Sequence changes in a minibinder against an Mss4-like protein

The target is an Mss4-like protein from the fungus Spizellomyces, possibly a single domain of it. Its site comprises several strands, their adjoining loops and a helical segment bearing two methionines.

Target sequence: MAADLVPYTTVQETHIQLTNEANANAHDIHCPACKSLILKRGVATQVEHDASVNLPSYTSTTAPPFNWAVPTMMHFENIGFSHAVDGRRFLACADCEGGPVGYAGEGTFLIAGDRVRYGVGR

Starting 91-residue binder: NNLFYKNKEEALQNQAKILIEVLKELGIDTSKMEEYLGKDVEKIMEEMKKKLKEKGITPEELMKKGEEKVERENLLFDSKAMRAIKKVLSQ

Backbone model:
């Protein structure tokens, strides 16, 4: 069983590589609250965050540093999609009430890189 | 109405209903599946599996059309429930 999941602040501090040679996520991606698996490694692509898009947050004042782009809903191990609110669908862990971790874009689904945990060394 | 508060059985029922509607849009008789709506999702999946084999539709094809319907109609989606259904259909 995985012991610890690494937050993005630790990734920055320790210079952990988050992408593989194909620009896909090098590590499994987990819910920050309940730790459930959201995405297996290799299924998402790192992309720049669209600065015009704001994600709801409890206290966040910064835009995500980047997003994980997922082309197909079925690539998610564990995600729920909201109805559109003001023209935007939000994504959150299907198992808990931890708040949005991403949003639906045009033809793609985007997970905020600083709102998840990384299963490093797995 | 929020996916974050649905229990597992409700999620499975709702996601199975999406797939039933896909089959109906393809002109396929779903009456045996509909008998179990709100009653027994396992029987829904069993009948769906039989119908997919009869019609030569793969679980993958059905899932793709389900995703298209979810996007087109702004439906609620639960990937964990839908993956569980796909797993049963693929056995």
């Amino acid at each position: 069983m995985a012991a610890d999941l690494v937050p993005y602040t630790t990734v920055q501090e320790t210079h952990i590589q988050l992408t593989n040679e194909a620009n896909a996520n090098a590590h499994d991606i987990h819910c920050p609250a309940c730790k459930s698996l959201i995405l297996k490694r290799g299924v998402a692509t790192q992309v720049e965050h669209d600065a015009s898009v704001n994600l709801p947050s409890y206290t966040s004042t910064t835009a995500p540093p980047f997003n994980w782009a997922v082309p197909t809903m079925m690539h998610f191990e564990n995600i729920g999609f909201s109805h559109a609110v003001d023209g935007r669908r939000f994504l959150a862990c299907a198992d808990c009430e931890g708040g949005p971790v991403g949003y639906a874009g045009e033809g793609t689904f985007l997970i905020a890189g600083d709102r998840v945990r990384y299963g490093v060394g797995r | 109405n929020n996916l974050f508060y649905k229990n597992k059985e409700e999620a499975l029922q709702n996601q199975a209903k999406i797939l039933i509607e896909v089959l109906k849009e393809l002109g396929i008789d779903t009456s045996k599946m509909e008998e179990y709506l709100g009653k027994d999702v396992e029987k829904i999946m069993e009948e769906m599996k039989k119908k997919l084999k009869e019609k030569g539709i793969t679980p993958e094809e059905l899932m793709k059309k389900g995703e298209e319907k979810v996007e087109r109609e702004n439906l609620l989606f639960d990937s964990k429930a839908m993956r569980a259904i796909k797993k049963v259909l693929s056995q």

All structures and outcomes here are computed predictions, not measurements. Each mutant is compared with the parent sequence, the best design so far, which changes only where stated. Residues belong to the binder unless assigned to the target.

The first mutant is L3F+E35K+R83K. Loop residue L3 grazes target F81, E35 makes no lasting contact, and R83 meets target M74 and E77. The prediction is no gain and no loss. F3 reaches target S82 and F90, while lysine preserves the salt bridge to target E77, plausibly because it keeps the positive charge.

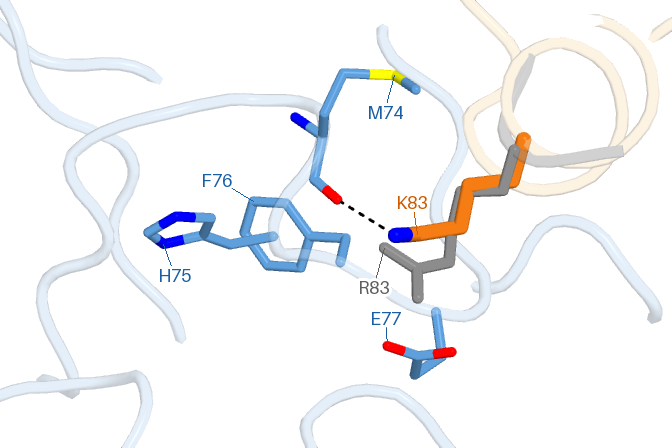
R83K beside target M74 and E77, with the old side chain gray, the new orange and target residues blue. These views use one predicted model apiece and draw its polar contacts as dashes; some don't hold up in repeat predictions, and the text doesn't count them.

The binder is next altered by E67S+S79D, at helical residues that hydrogen-bond to the target backbone, E67 at M73 and S79 at F76, N78 and I79. Its predicted grip is loosened. No reliable pose emerges, but aspartate may suit this niche poorly because it cannot donate serine's hydrogen bond.

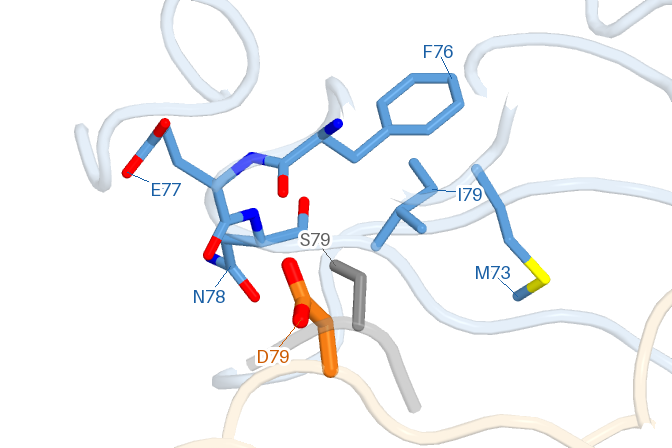
S79D beside target F76, N78 and I79.

L76N+M82I changes a loop leucine resting on target S82 and H83 and a helical methionine against target M74. The pair disfavors predicted binding. The placement is uncertain, though lost nonpolar packing could contribute.

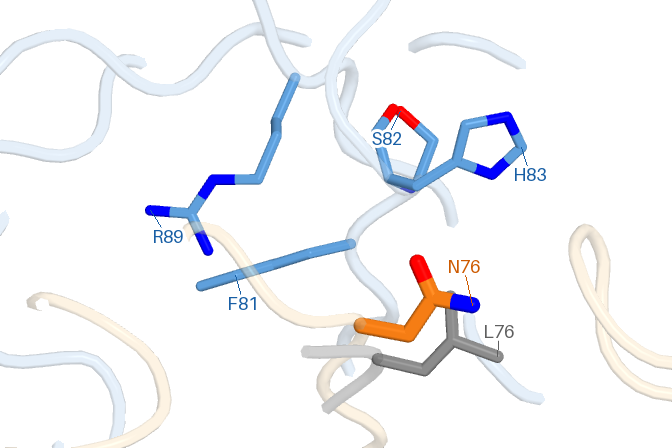
L76N beside target S82 and H83.

In L3V+V70P+D78M+K80D, L3 and D78 only brush the target, V70 contacts target M73 and R89, and K80 pairs with target D95. This mutant is dropped, being predicted to bind far worse. No pose is dependable; proline may disrupt helix 4, and D80 may repel target D95.

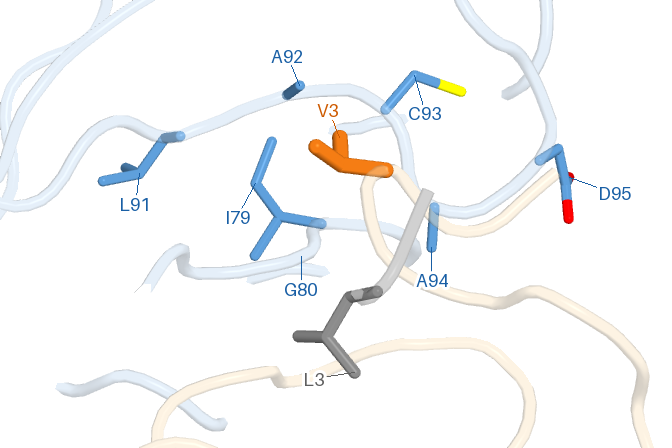
L3V overlaid on the parent's pose, near target G80 and A92.

L3F+E71K+L75Y alters L3 near target F81, E71 against target M73, and L75, whose backbone bonds to target R89. The modelled grip stays about the same. F3 lies against target S82, F90 and A92, and K71 adds target F109. Y75 keeps the backbone bond, which probably depends little on the side chain.

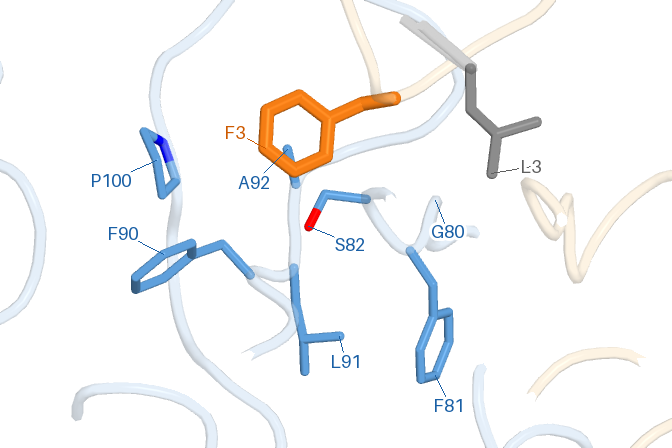
L3F among target S82, F90 and A92.

L3F+E71M+N74G+R83K revisits the residues near target F81, M73 and E77, and changes N74, which bonds to target H83 and A84. The combination is computed to disfavor binding. Its contacts are unresolved, although glycine might make the binding loop too flexible.

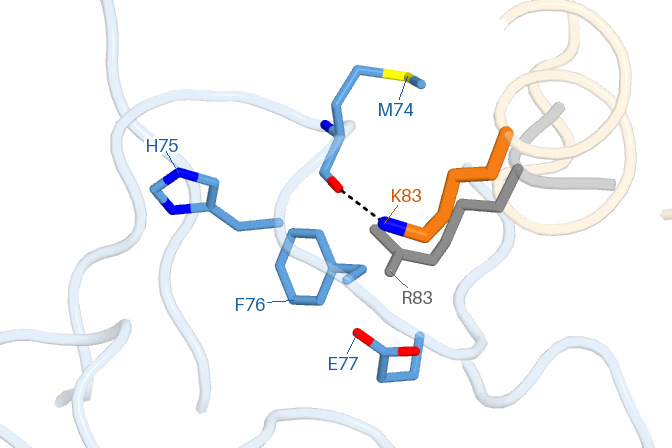
R83K near target M74 and E77.

N1Y+L3Y+N74S replaces the unengaged N1, L3 near target F81, and N74 at target H83 and A84. Predicted to bind worse, it is discarded. Without a trustworthy pose, the cause remains open.

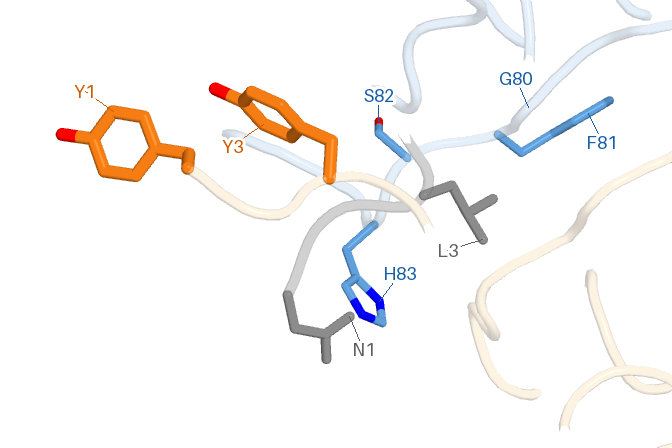
N1Y+L3Y overlaid on the parent's pose, near target F81 and S82.

L3F+G66A+E73D+R83K joins the swaps near target F81 and E77 with two at helix 4 positions lacking stable target contacts. The predicted grip is greatly tightened, and this becomes the parent sequence. F3 meets target S82 and F90, and K83 adds target F76. Elsewhere, E71 forms a salt bridge with target R89, while E67 bonds to the backbone of target M74 and F77 packs against that residue. Since L3F and R83K brought no gain in the first mutant, the helix swaps probably matter. Alanine may steady the helix better than glycine, but its effect is not isolated.

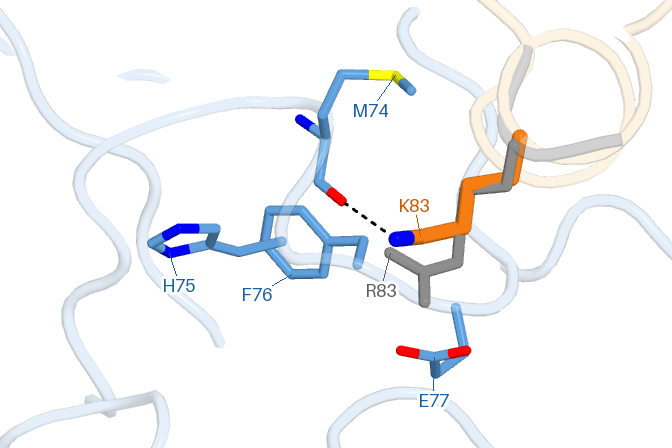
R83K with target M74, F76 and E77.

V70R+L75V+F77R changes two residues whose backbones bond to target R89, along with F77, which nestles against target M73, M74 and F81. These swaps strongly disfavor modelled binding. No convincing pose remains, plausibly because V70 and F77 both cover target M73, a nonpolar surface ill suited to charged arginines.

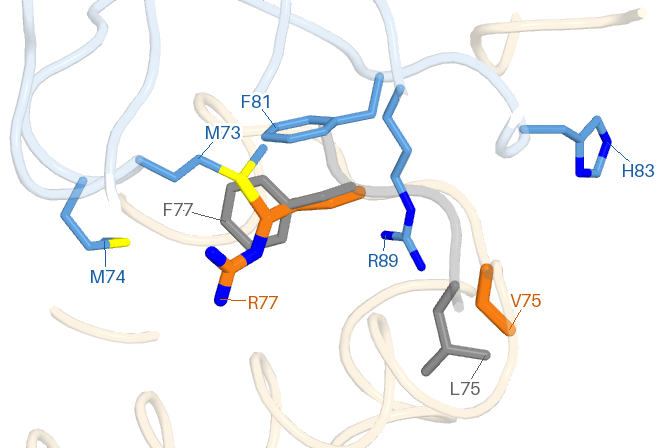
L75V+F77R near target M73, F81 and R89.

N14S+Y36F+L37H affects helix 1, helix 2 and a loop, at positions with no persistent target contact. The mutant is predicted to bind better and is kept as the parent sequence. The new residues do not engage the target either, so contacts cannot explain the gain.

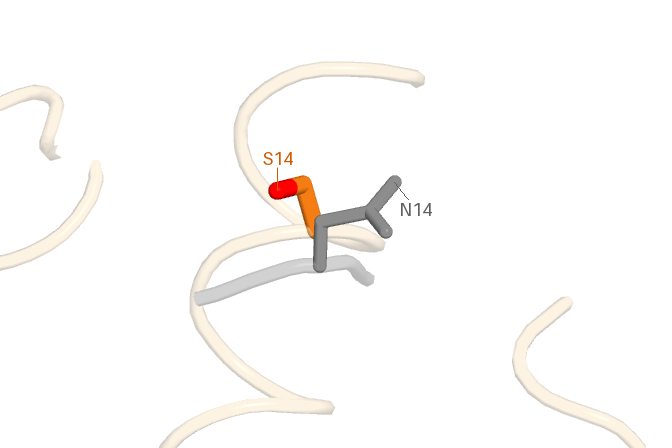
N14S, with no target residue close enough to draw.

F4Y+D78A+S79T+K83D alters F4 on target G80, F81 and A92, the lightly engaged D78, S79 along the target backbone, and K83 at target M74 and E77. The expected grip is much loosened. The geometry is uncertain, but D83 could repel target E77, and threonine's extra methyl could crowd the serine niche.

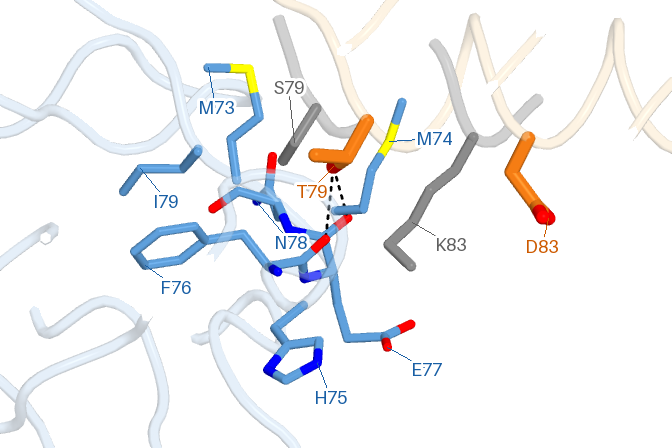
S79T+K83D beside target F76, E77 and I79.

F3L+E67D+L76I changes the residues lying on target S82 and F90, M73 and M74, and S82 and H83, respectively. Together they strongly disfavor predicted binding, leaving no reliable pose. Though conservative, the swaps remove a ring, shorten a hydrogen-bonding side chain and move a branch point, any of which might spoil the fit.

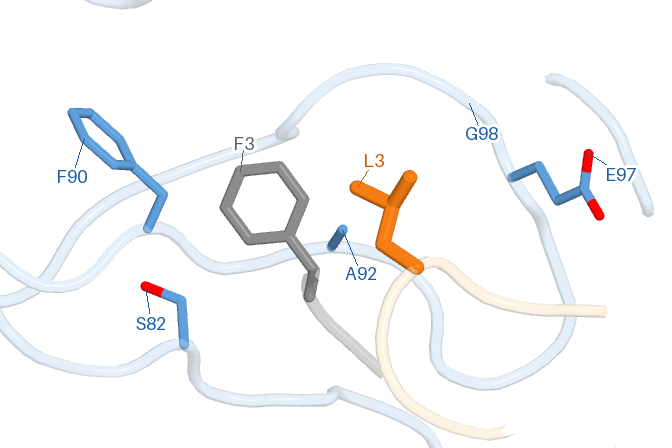
F3L overlaid on the parent's pose, near target S82 and F90.

F4L+E67K+D78E replaces F4 on the target strands, E67 at target M73 and M74, and D78 near target I79. It is dropped, with far worse predicted binding. The new contacts are unknown; losing the ring or reversing the charge at position 67 could be responsible.

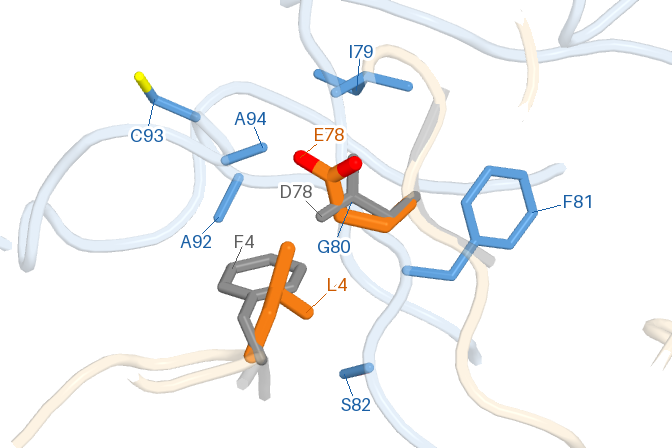
F4L+D78E near target G80, F81 and A92.

N74D+D78N+K83R alters the residues at target H83 and A84, near I79, and at M74 and E77. The computed grip is essentially unchanged. D74 and R83 preserve their predecessors' polar bonds, which probably explains the tolerance, although F3 leaves target F90.

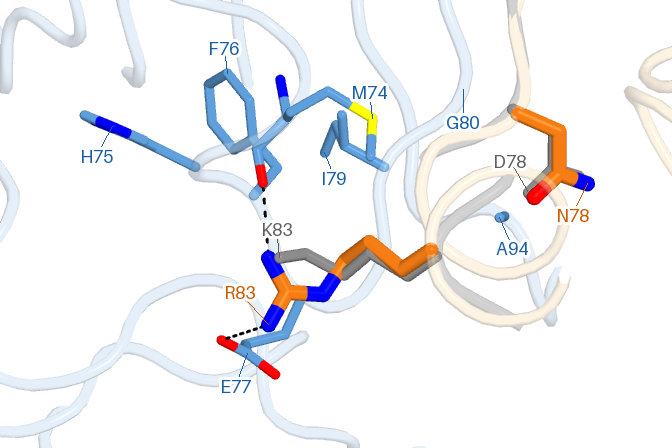
D78N+K83R near target M74, E77 and I79.

F4W+N74S+L75Y+K83H involves F4 on the target strands, N74 and L75 at target H83 and R89, and K83 at target E77. Its predicted influence on binding is neutral. W4 packs more broadly and bonds to the backbone of target A92 and C93, but the salt bridges to target E77 and R89 disappear. Gains and losses may cancel.

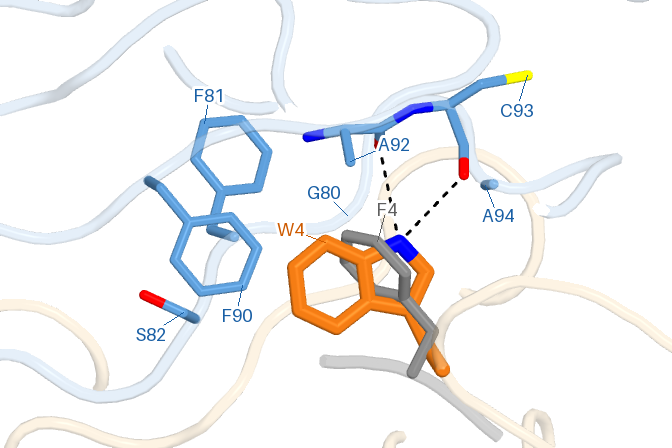
F4W among target F81, F90, A92 and C93.

Y5F+E35K changes a loop residue and a helix 2 residue, neither in steady contact with the target. With better predicted binding, it is kept as the parent sequence. Both positions remain unengaged, yet N1 now bonds to target E97 and N2 to the backbone of target A94. The benefit may come indirectly, from a better-seated amino terminus.

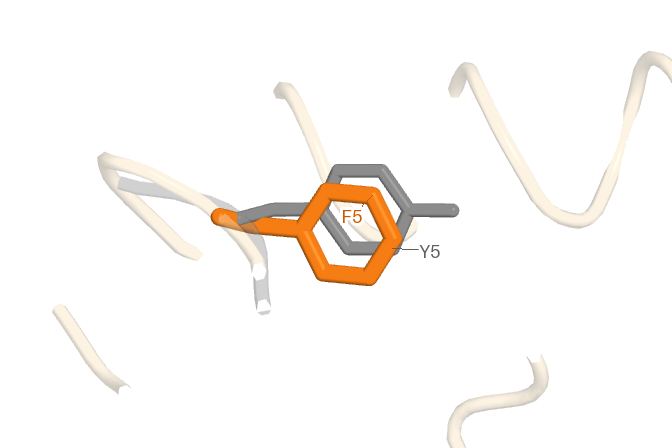
Y5F, with no target residue near enough to show.

N2L+K8F+N74D+K83R alters N2 at target A94, the unengaged K8, N74 at target H83 and A84, and K83 at target M74 and E77. The modelled grip is sharply loosened. Although D74 gains a salt bridge to target R89, L2 loses the hydrogen bond, N1 and F3 release target E97, and R83 lies near the like-charged target K40. N74D and K83R were tolerated earlier, so the disturbed terminus seems the likelier cause.

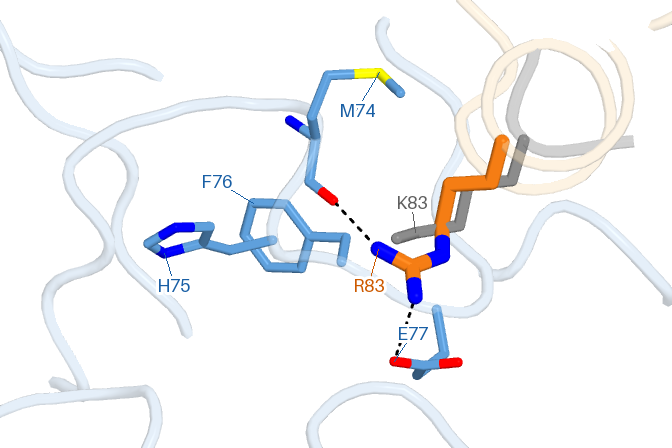
K83R beside target M74 and E77.

N2L+K83R+K86E changes the residues at target A94 and E77, together with K86, which rests on target M74. The set strongly disfavors predicted binding. E86 keeps its packing, but L2 disengages, F3 and F4 lose contacts, and R83 again approaches target K40. The recurrence suggests that N2 anchors the terminus, though N2L is never tested alone.

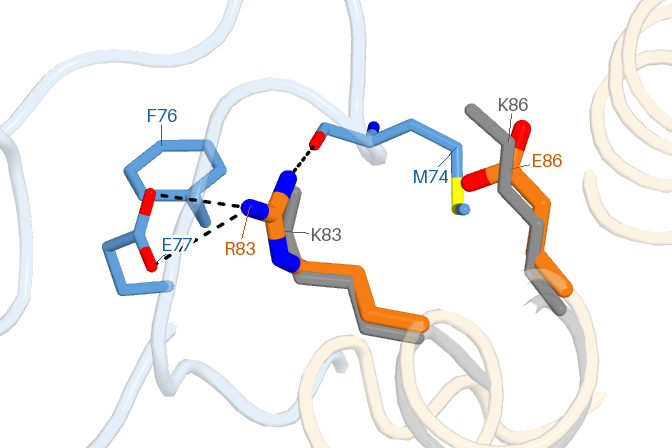
K83R+K86E beside target M74, F76 and E77.

The best design is therefore L3F+Y5F+N14S+E35K+Y36F+L37H+G66A+E73D+R83K, which is predicted to bind far better than the starting binder and has a confidently modelled interface.

Final sequence: NNFFFKNKEEALQSQAKILIEVLKELGIDTSKMEKFHGKDVEKIMEEMKKKLKEKGITPEELMKKAEEKVERDNLLFDSKAMKAIKKVLSQ

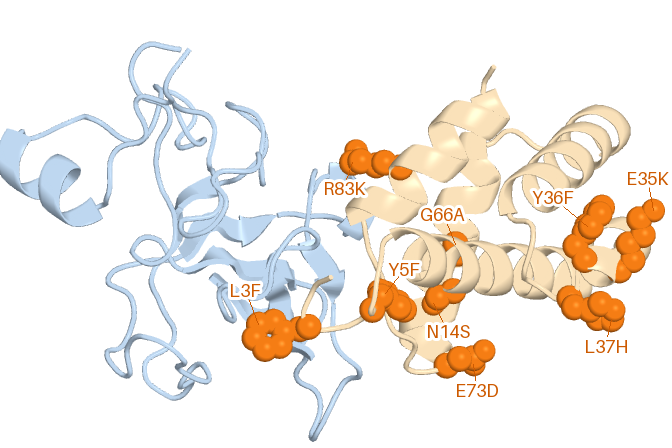
The final complex, with the target pale blue, the binder pale orange and side chains that differ from the start as orange spheres.

Against this target, the predictions favor a polar N2 bonded to target A94, followed by aromatic residues at positions 3 and 4 over target F90 and A92. They favor nonpolar cover of target M73 and M74 by M63, V70, F77 and M82, with L76 on target S82 and H83, and with E67 and a small S79 bonding to the target backbone. Complementary charges complete the interface: E71 faces target R89, K80 target D95, and K83 target E77. Positions 74 and 75, which bond partly or wholly through their backbones, tolerate some variety, and every improvement includes swaps outside the interface. Because swaps always come in groups, the cautions are inferences, but the predictions favor avoiding proline in helix 4, arginine at 70 and 77, acids at 79, 80 and 83, leucine at 2, and replacement of E67.